# Tuning a minibinder against an SMP-30-like protein

One isoleucine on the target stands out: it sits on a β-strand, with a cluster of the binder's hydrophobic side chains gathered around it. The target is an SMP-30/Gluconolactonase/LRE-like region domain-containing protein from unclassified Gammaproteobacteria, possibly just one domain of it, and the binder has 64 residues. Every structure and binding verdict here is computed rather than measured.

Target sequence: MSETSIWSGEILSLGEGPLTHHLRGSLIWVDINEARLYERAWDENITRVTVLEVLPSAAGIVDDATVLLATETDMRTLNLDTGVQETLIAFPHDDEMRANDGRVHPSGAFWIGTMAKDGRGRPGAIYRLFEGELSLMIEDVVTPNSICFAADGTFAYYTDTPTMSIMKVPTDPKTGEISGKARVFVKVEGVPGGPDGSVTDSEGNLWNARWGGSSIDVYSPAGERIHAYKVPVRQPTCPSFVGPDLDRIVTTSASVGLSDPDPLHDGATIELHVPAKGRPEPIVKL

Starting binder: MIDLKDLSKDDKVKVAFYIMDKETGRPRTPIVMELTPEELINATKILEIDGDKYIFEKGKLKKL

Predicted complex (target, then binder):
């Protein structure tokens, strides 16, 4: 019997970007629409929320006090203890665009997608930040999601959610550059919802949140759907591992756009009581 | 020579702490603070909330 519980009960408009910060023993996540960054240590019941003045979307570990934070305008560092921020590099876009999904590649490169704020405007892209250089990797991406990597850095997953296809592409483990042709890994068909955020587990399985489908689906490395875990939120956004042994799994969720959201669940962070085993996130090379 | 200090060093940072009910996962009313970065890491305060004592210390809130 699959069961869930509320891991953190704050109701987020667009909960996203969960980051397993193993150096701090905490989960970091954001509410994009409300411009807030959340942190909670895995054995505590107190969540710290930092109010930001820009829309955040994704983060990567820099050290035990600092994350690299993707925002609507730029990539910056944020000190999680002091709140001090320092801008590193601007995205080459205007104020109708924002950042979305992103993750650190095992090389230390940061992959980050951008999109229109209205979700249907001009397309965004997927960029790579490595050693101070921001480079364009994938053009014409409407809604970049599912950015995550093989543990050895030899390939990446990504999606443009409206395509309903999760892509797989080879990457250089030393630099995080694309090193070959992308191919369809999974077509999401015959089930409700679209592919949102993803993470890989210790065995290389892909855990994918199904926006609008109330599910976290698990795919083997061969692309077979081996689990479909129901969750009590209509719009799960991204799963992430938690706990000192990374053997628990949560998902962020979104309340935005729902006409009659469940006031206890839609937008909360939900724990799934299922077998799980993750790994530490890579550290950014700035 | 320009001082490269981050401009937010002197500005106040708004933080909130949500205490979750362990059985329901529901948040209680948050404790909101507006502090400089220096105050966040250096201030110490003991708070009593609903009969429980908490310490704010080094930017974190912990139950005593």
């Amino acid at each position: 019997m699959s069961e869930t519980s509320i891991w953190s009960g704050e109701i987020l408009s667009l909960g996203e970007g969960p980051l397993t910060h193993h150096l701090r023993g905490s989960l970091i996540w954001v509410d994009i629409n409300e411009a807030r960054l959340y942190e909670r240590a895995w054995d505590e019941n107190i969540t710290r929320v930092t109010v930001l003045e820009v829309l955040p979307s994704a983060a990567g570990i820099v050290d035990d006090a600092t994350v690299l934070l993707a925002t609507e305008t730029d990539m910056r560092t944020l000190n999680l203890d002091t709140g001090v921020q320092e801008t590193l590099i601007a995205f080459p876009h205007d104020d109708e665009m924002r950042a979305n999904d992103g993750r650190v590649h095992p090389s230390g490169a940061f992959w980050i997608g951008t999109m229109a704020k209205d979700g249907r405007g001009r397309p965004g892209a997927i960029y790579r930040l490595f050693e101070g250089e921001l480079s364009l990797m994938i053009e014409d991406v409407v809604t970049p999601n599912s950015i995550c990597f093989a543990a050895d850095g030899t390939f990446a997953y990504y999606t443009d959610t409206p395509t309903m296809s999760i892509m797989k592409v080879p990457t250089d483990p030393k630099t995080g550059e694309i090193s070959g042709k992308a191919r369809v890994f999974v077509k999401v068909e015959g089930v409700p919802g679209g592919p949102d955020g993803s993470v890989t587990d210790s065995e290389g399985n892909l855990w994918n949140a199904r926006w609008g489908g109330s599910s976290i689906d698990v795919y083997s490395p061969a692309g077979e759907r081996i689990h479909a875990y129901k969750v009590p939120v209509r719009q799960p956004t991204c799963p992430s591992f938690v706990g000192p042994d990374l053997d628990r799994i949560v998902t962020t969720s979104a309340s935005v756009g729902l006409s009659d959201p469940d006031p206890l669940h839609d937008g909360a962070t939900i724990e799934l009581h299922v077998p799980a085993k993750g790994r530490p996130e890579p550290i950014v090379k700035l | 020579m320009i001082d490269l200090k981050d401009l937010s060093k002197d500005d106040k940072v708004k933080v909130a702490f949500y205490i979750m009910d362990k059985e329901t996962g529901r948040p209680r009313t948050p404790i909101v603070m507006e502090l400089t970065p220096e105050e966040l890491i250096n201030a110490t305060k003991i708070l009593e909330i609903d009969g429980d004592k908490y310490i704010f210390e080094k930017g974190k809130l912990k139950k005593l």

That isoleucine is target I46. Next to it, the binder's first strand pairs with the target's, with backbone hydrogen bonds from binder K14, A16 and Y18 to target V51, V49 and T47. The binder's helix rests on the target's D81–V84 stretch.

All mutations are in the binder. Each variant is built on the incumbent, the best design so far, and compared with it.

## 1. V13S/I41W/Y54M

V13, on the first strand, touches target G83. I41, in the helix, meets target D81 and T82, and Y54, on the fourth strand, leans on target I46.

There is reason to expect that V13S/I41W/Y54M makes binding much weaker. No reliable pose emerges, and the starting design stays. Three hydrophobic residues change size or character at once, so none can be singled out.

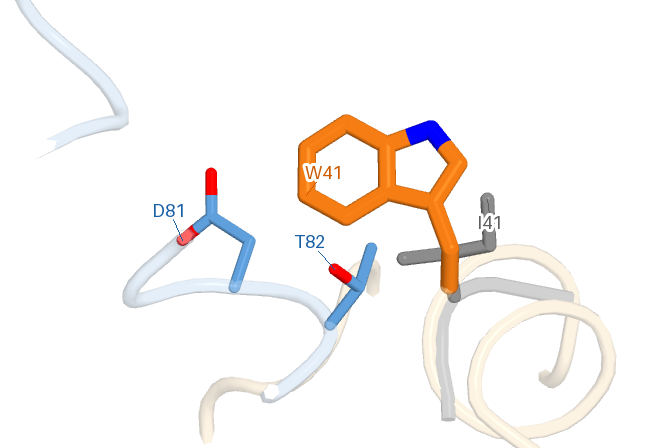
I41W beside target D81 and T82, with the old side chain gray, the new one orange and target residues blue. Dashes in these pictures mark polar contacts in a single prediction; only those that persist from model to model count as bonds in the text.

## 2. L4G

L4 lies in the binder's N-terminal loop and has no lasting contact with the target.

Against the incumbent, L4G wins on predicted affinity and takes its place. Glycine makes no lasting contact either, so the contacts don't explain the gain. Shedding a side chain may let the loop settle more comfortably.

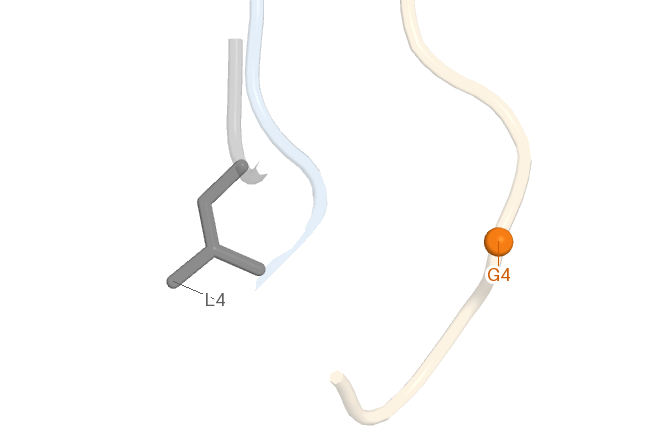
L4G, with the old binder overlaid on the new pose and no target residue near enough to draw.

## 3. Y18L

Y18, on the first strand, lies against target E10 and V49 while its backbone bonds to target T47.

Once Y18L is introduced, the predicted interaction weakens sharply, leaving no credible pose, and the mutation is dropped. Leucine could offer the same backbone bond, which points to the side chain. It may be too short to span nonpolar V49 and charged E10 as tyrosine does.

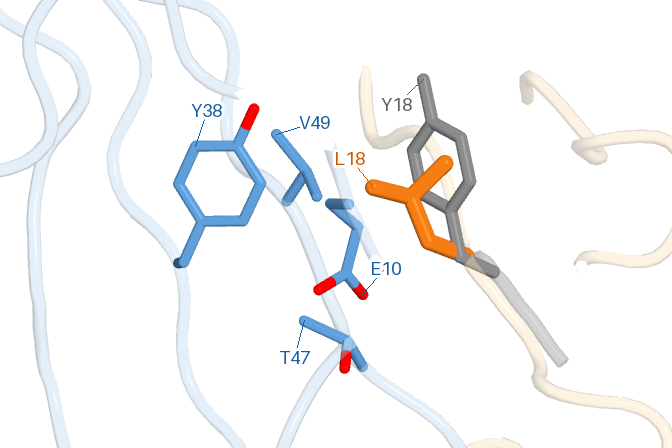
Y18L overlaid on the earlier pose, among target E10, Y38, T47 and V49.

## 4. K5R

K5, in the N-terminal loop, has no persistent partner on the target.

For K5R, the computed binding result is rough parity with the incumbent, which stays. Arginine forms a salt bridge with target E53, and binder D6 picks up target E86. A salt bridge from a mobile loop may barely repay the cost of shedding water and holding still.

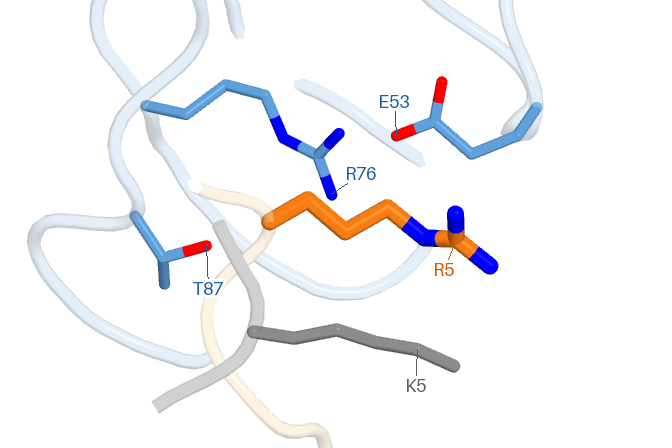
K5R near target E53, R76 and T87.

## 5. I2E/A16I/Y18K

I2, near the N-terminus, only grazes target A90. On the first strand, A16 bonds to the backbone of target V49, and Y18 touches target E10, V49 and T47.

There is reason to expect that I2E/A16I/Y18K makes binding weaker, so it is set aside. E2 finds no partner, I16 adds contact with target V51, and K18 keeps the tyrosine's partners. Elsewhere, binder V15 gains target R48, but binder M20, R26 and P27 lose packing against target N45, L264 and G9, respectively. That loosened loop may explain the loss, though we can't tell which mutation causes it.

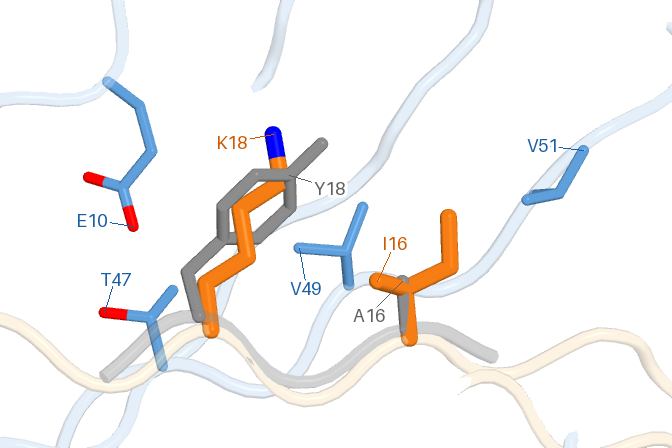
Y18K and A16I with target E10, T47, V49 and V51.

## 6. Y18W/L40G/L61N

Y18 sits over target E10 and V49, L40 in the helix touches target T82, and L61 on the fifth strand brushes target I46.

Against the incumbent, Y18W/L40G/L61N loses heavily on predicted affinity and is discarded, with no dependable pose. Tryptophan may crowd the site, glycine tends to destabilize helices, and asparagine puts a polar group in a hydrophobic cluster. Any of these could be responsible.

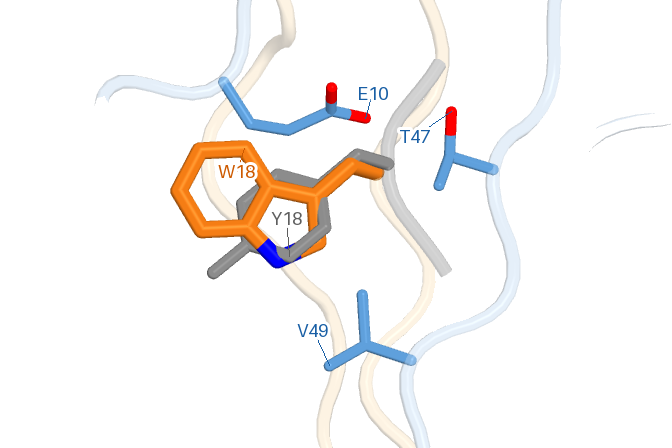
Y18W overlaid on the earlier pose, beside target E10, T47 and V49.

## 7. I2W

I2 makes only glancing contact with target A90.

Once I2W is introduced, the modelled interaction persists essentially unaltered, and the incumbent stays. The large ring finds no stable resting place on the target, so its extra hydrophobic surface apparently goes unused.

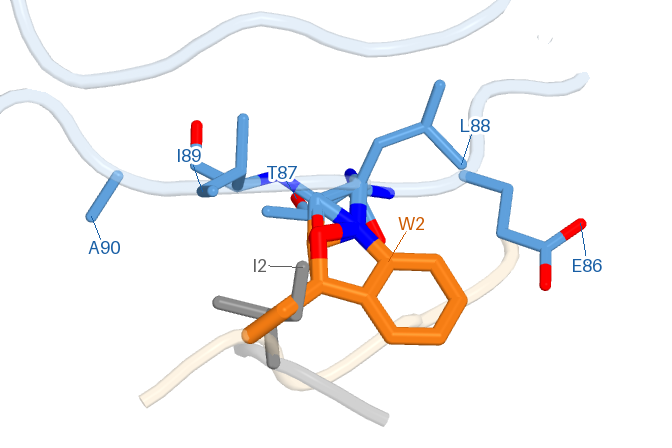
I2W near the target stretch from E86 to A90.

## 8. I2S

The same isoleucine, at the fringe of target A90, now becomes small and polar.

The predicted binding result for I2S is near parity with the incumbent, so isoleucine remains. Serine has no regular partner, though binder L7 gains contact with target G83. With tryptophan and serine faring alike, size seems to matter little here.

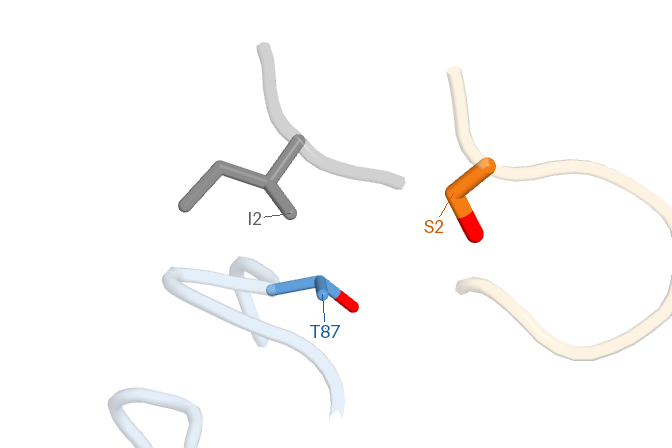
I2S near target T87, with the old binder overlaid on the new pose.

## 9. P37T

P37, in the helix, nestles against target T82 and V84.

There is reason to expect that P37T makes binding weaker, and proline is kept. Threonine still reaches target V84 but loses T82. Proline's compact, nonpolar ring probably fits this patch better, and its rigidity may help position the helix.

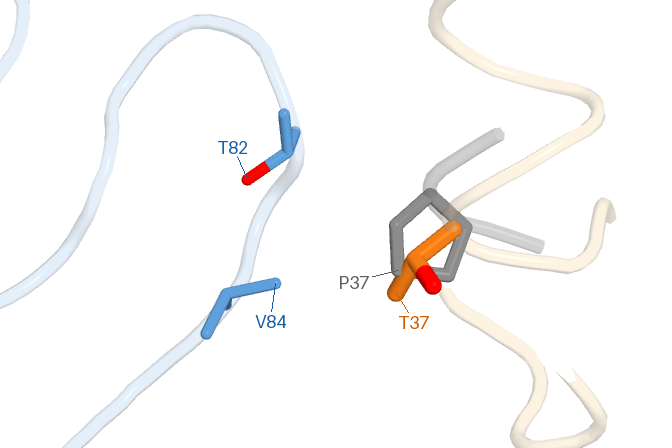
P37T against target T82 and V84.

## 10. M20K

M20, in the loop after the first strand, lies against target S8, G9, E10 and N45. Its backbone also hydrogen-bonds to N45.

Against the incumbent, M20K loses badly on predicted affinity and is rejected. The pose shifts. Lysine keeps contact and a backbone bond with target N45, but lets go of S8, G9 and E10 and ends up near target R40. Repulsion between those positive charges, along with the lost packing, is the likely cause.

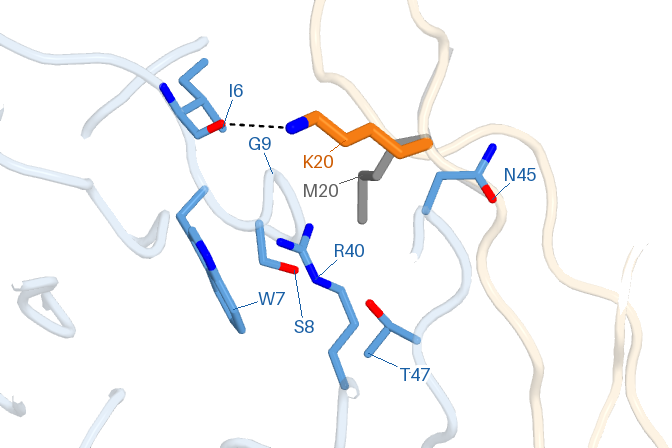
M20K among target I6, W7, S8, G9, R40, N45 and T47.

## 11. D3N/P37L/L61T

D3, in the N-terminal loop, has no settled contact. P37 touches target T82 and V84, and L61 skims target I46.

Once D3N/P37L/L61T is introduced, the predicted interaction weakens greatly, no trustworthy pose appears, and the incumbent stands. P37L is a suspect, given how threonine fares there, but L61T could also disturb the cluster around target I46. No mutation is isolated.

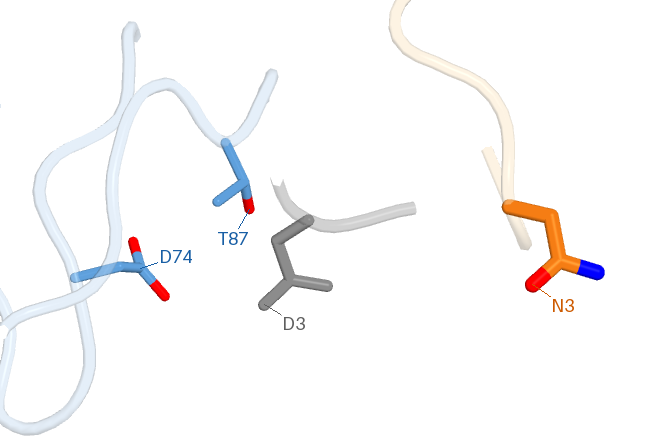
D3N overlaid on the earlier pose, near target D74 and T87.

## 12. P27L

P27, in the same loop as M20, touches target G9 and E10.

For P27L, the computed binding result is a gain, and it becomes the incumbent. Leucine keeps the same partners, and the changes appear nearby. Binder M20 trades packing against target N45 for target W7, and binder K22 hydrogen-bonds to the backbone of target D43. Removing proline's constraint may let the loop seat itself better.

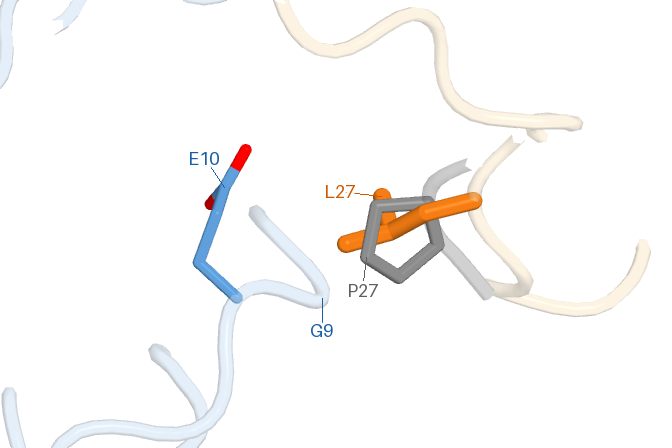
P27L beside target G9 and E10.

## 13. G4L

G4 now just brushes target T87. This mutation restores the original leucine in the presence of L27.

There is reason to expect that G4L makes binding much weaker. The variant has no convincing pose, so glycine stays. This agrees with variant 2 and suggests the loop needs glycine's small size or flexibility, though the contacts don't explain so large an effect.

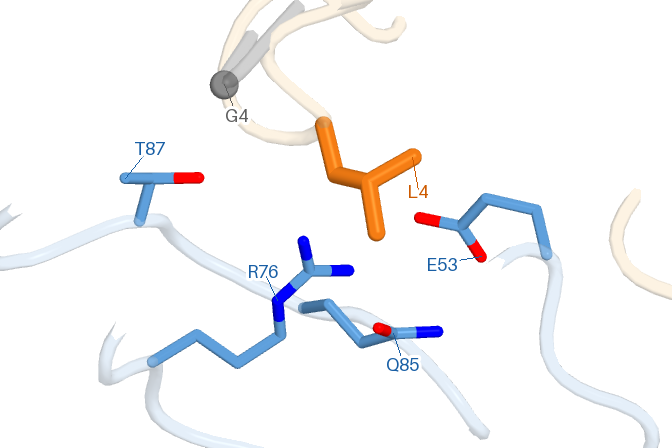
G4L near target E53, R76, Q85 and T87.

## 14. K22E

K22, a loop residue, hydrogen-bonds to the backbone of target D43 and touches target N45.

Against the incumbent, K22E roughly ties on predicted affinity and is not adopted. Glutamate keeps the N45 contact and loses the hydrogen bond. That bond therefore seems to contribute little, and is probably not the main source of the gain from P27L.

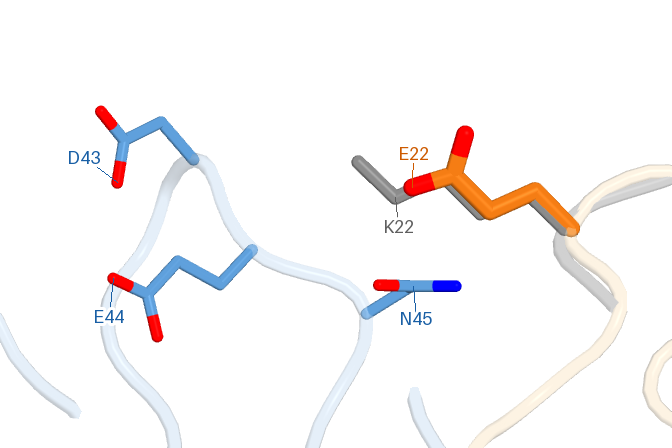
K22E alongside target D43, E44 and N45.

## 15. I2K/L7P/A16I

In the N-terminal loop, I2 now touches target E53, and L7 grazes target G83 and V84. A16 bonds to the backbone of target V49.

Once I2K/L7P/A16I is introduced, the predicted interaction strengthens, and all three mutations are carried forward. K2 and P7 make no lasting contacts. I16 keeps the backbone bond and adds packing against target V51.

Isoleucine suits both a β-strand and a valine neighbor, so it is a plausible contributor. But it makes the same contact in variant 5, which loses, and it is never tested alone. The credit belongs to the trio.

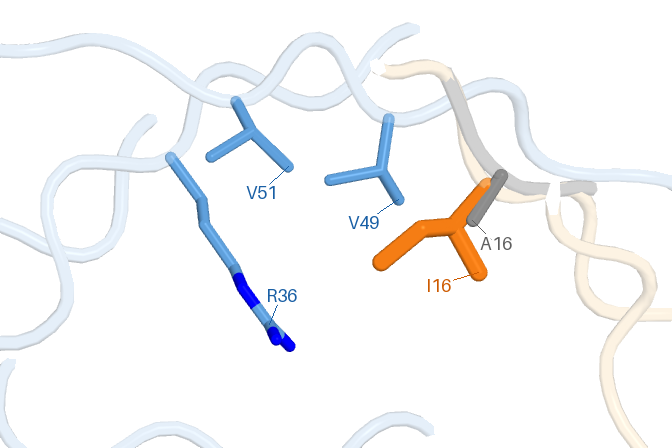
A16I with target R36, V49 and V51.

## 16. K14M

K14, on the first strand, bonds to the backbone of target V51 and rests against that residue.

The modelled binding result for K14M is approximate parity, so lysine stays. Methionine preserves both interactions. The backbone and a long aliphatic chain seem to do the work, with little role for the charge.

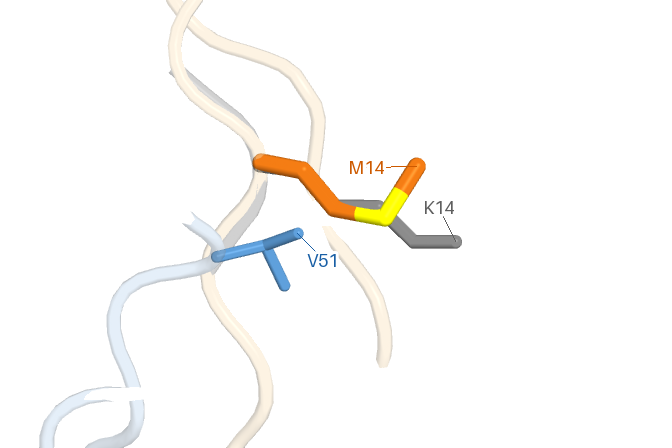
K14M beside target V51.

## 17. V15I

V15, also on the first strand, touches target R48.

There is reason to expect that V15I makes binding neither much stronger nor much weaker, and valine is kept. Isoleucine retains target R48 and also reaches T50. Both side chains are β-branched and suit a strand, and the added contact is apparently too minor to matter.

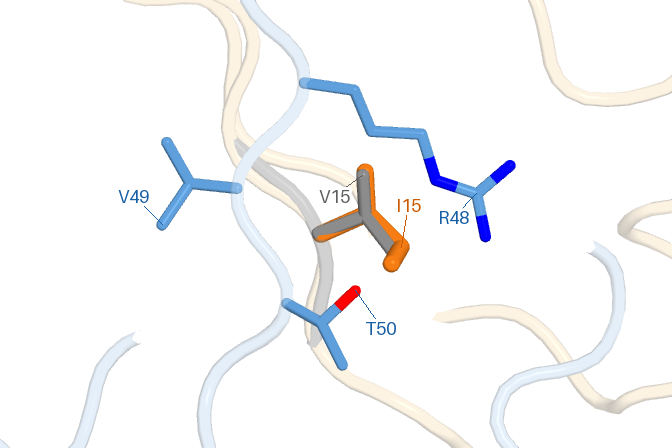
V15I with target R48, V49 and T50.

## What this target wants

The best design overall is variant 15, which carries I2K/L4G/L7P/A16I/P27L. It is predicted to bind far better than the starting design, through a confidently modelled interface.

Final binder: MKDGKDPSKDDKVKVIFYIMDKETGRLRTPIVMELTPEELINATKILEIDGDKYIFEKGKLKKL

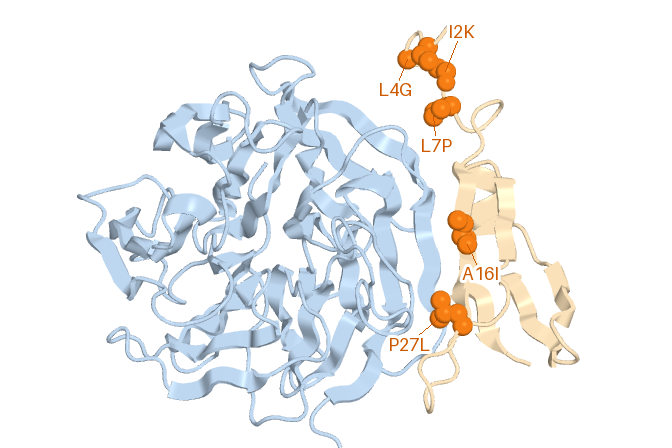
The final complex, with the target pale blue, the binder pale orange and the side chains that differ from the start as orange spheres.

The predictions favor a binder that pairs a strand with the target, through backbone bonds from binder positions 14, 16 and 18 to target V51, V49 and T47. Lysine or methionine serves at 14 and valine or isoleucine at 15, while isoleucine at 16 is part of the best combination. Tyrosine is preferred at 18, where every variant that replaces it loses.

Hydrophobic side chains flank that strand. Binder F17, I19, Y54 and L61 surround target I46, and binder V13, P37, L40 and I41 cover target D81–V84. Of these, only P37 is tested alone, and proline beats threonine.

In the binder's loops, the predictions favor methionine at 20 against target W7 and S8, leucine at 27 over target G9 and E10, and glycine at 4. They argue against a positive charge at 20, near target R40, and against leucine at 4 or 18. Peripheral additions, such as a salt bridge from position 5 or a big ring at position 2, bring no clear predicted benefit.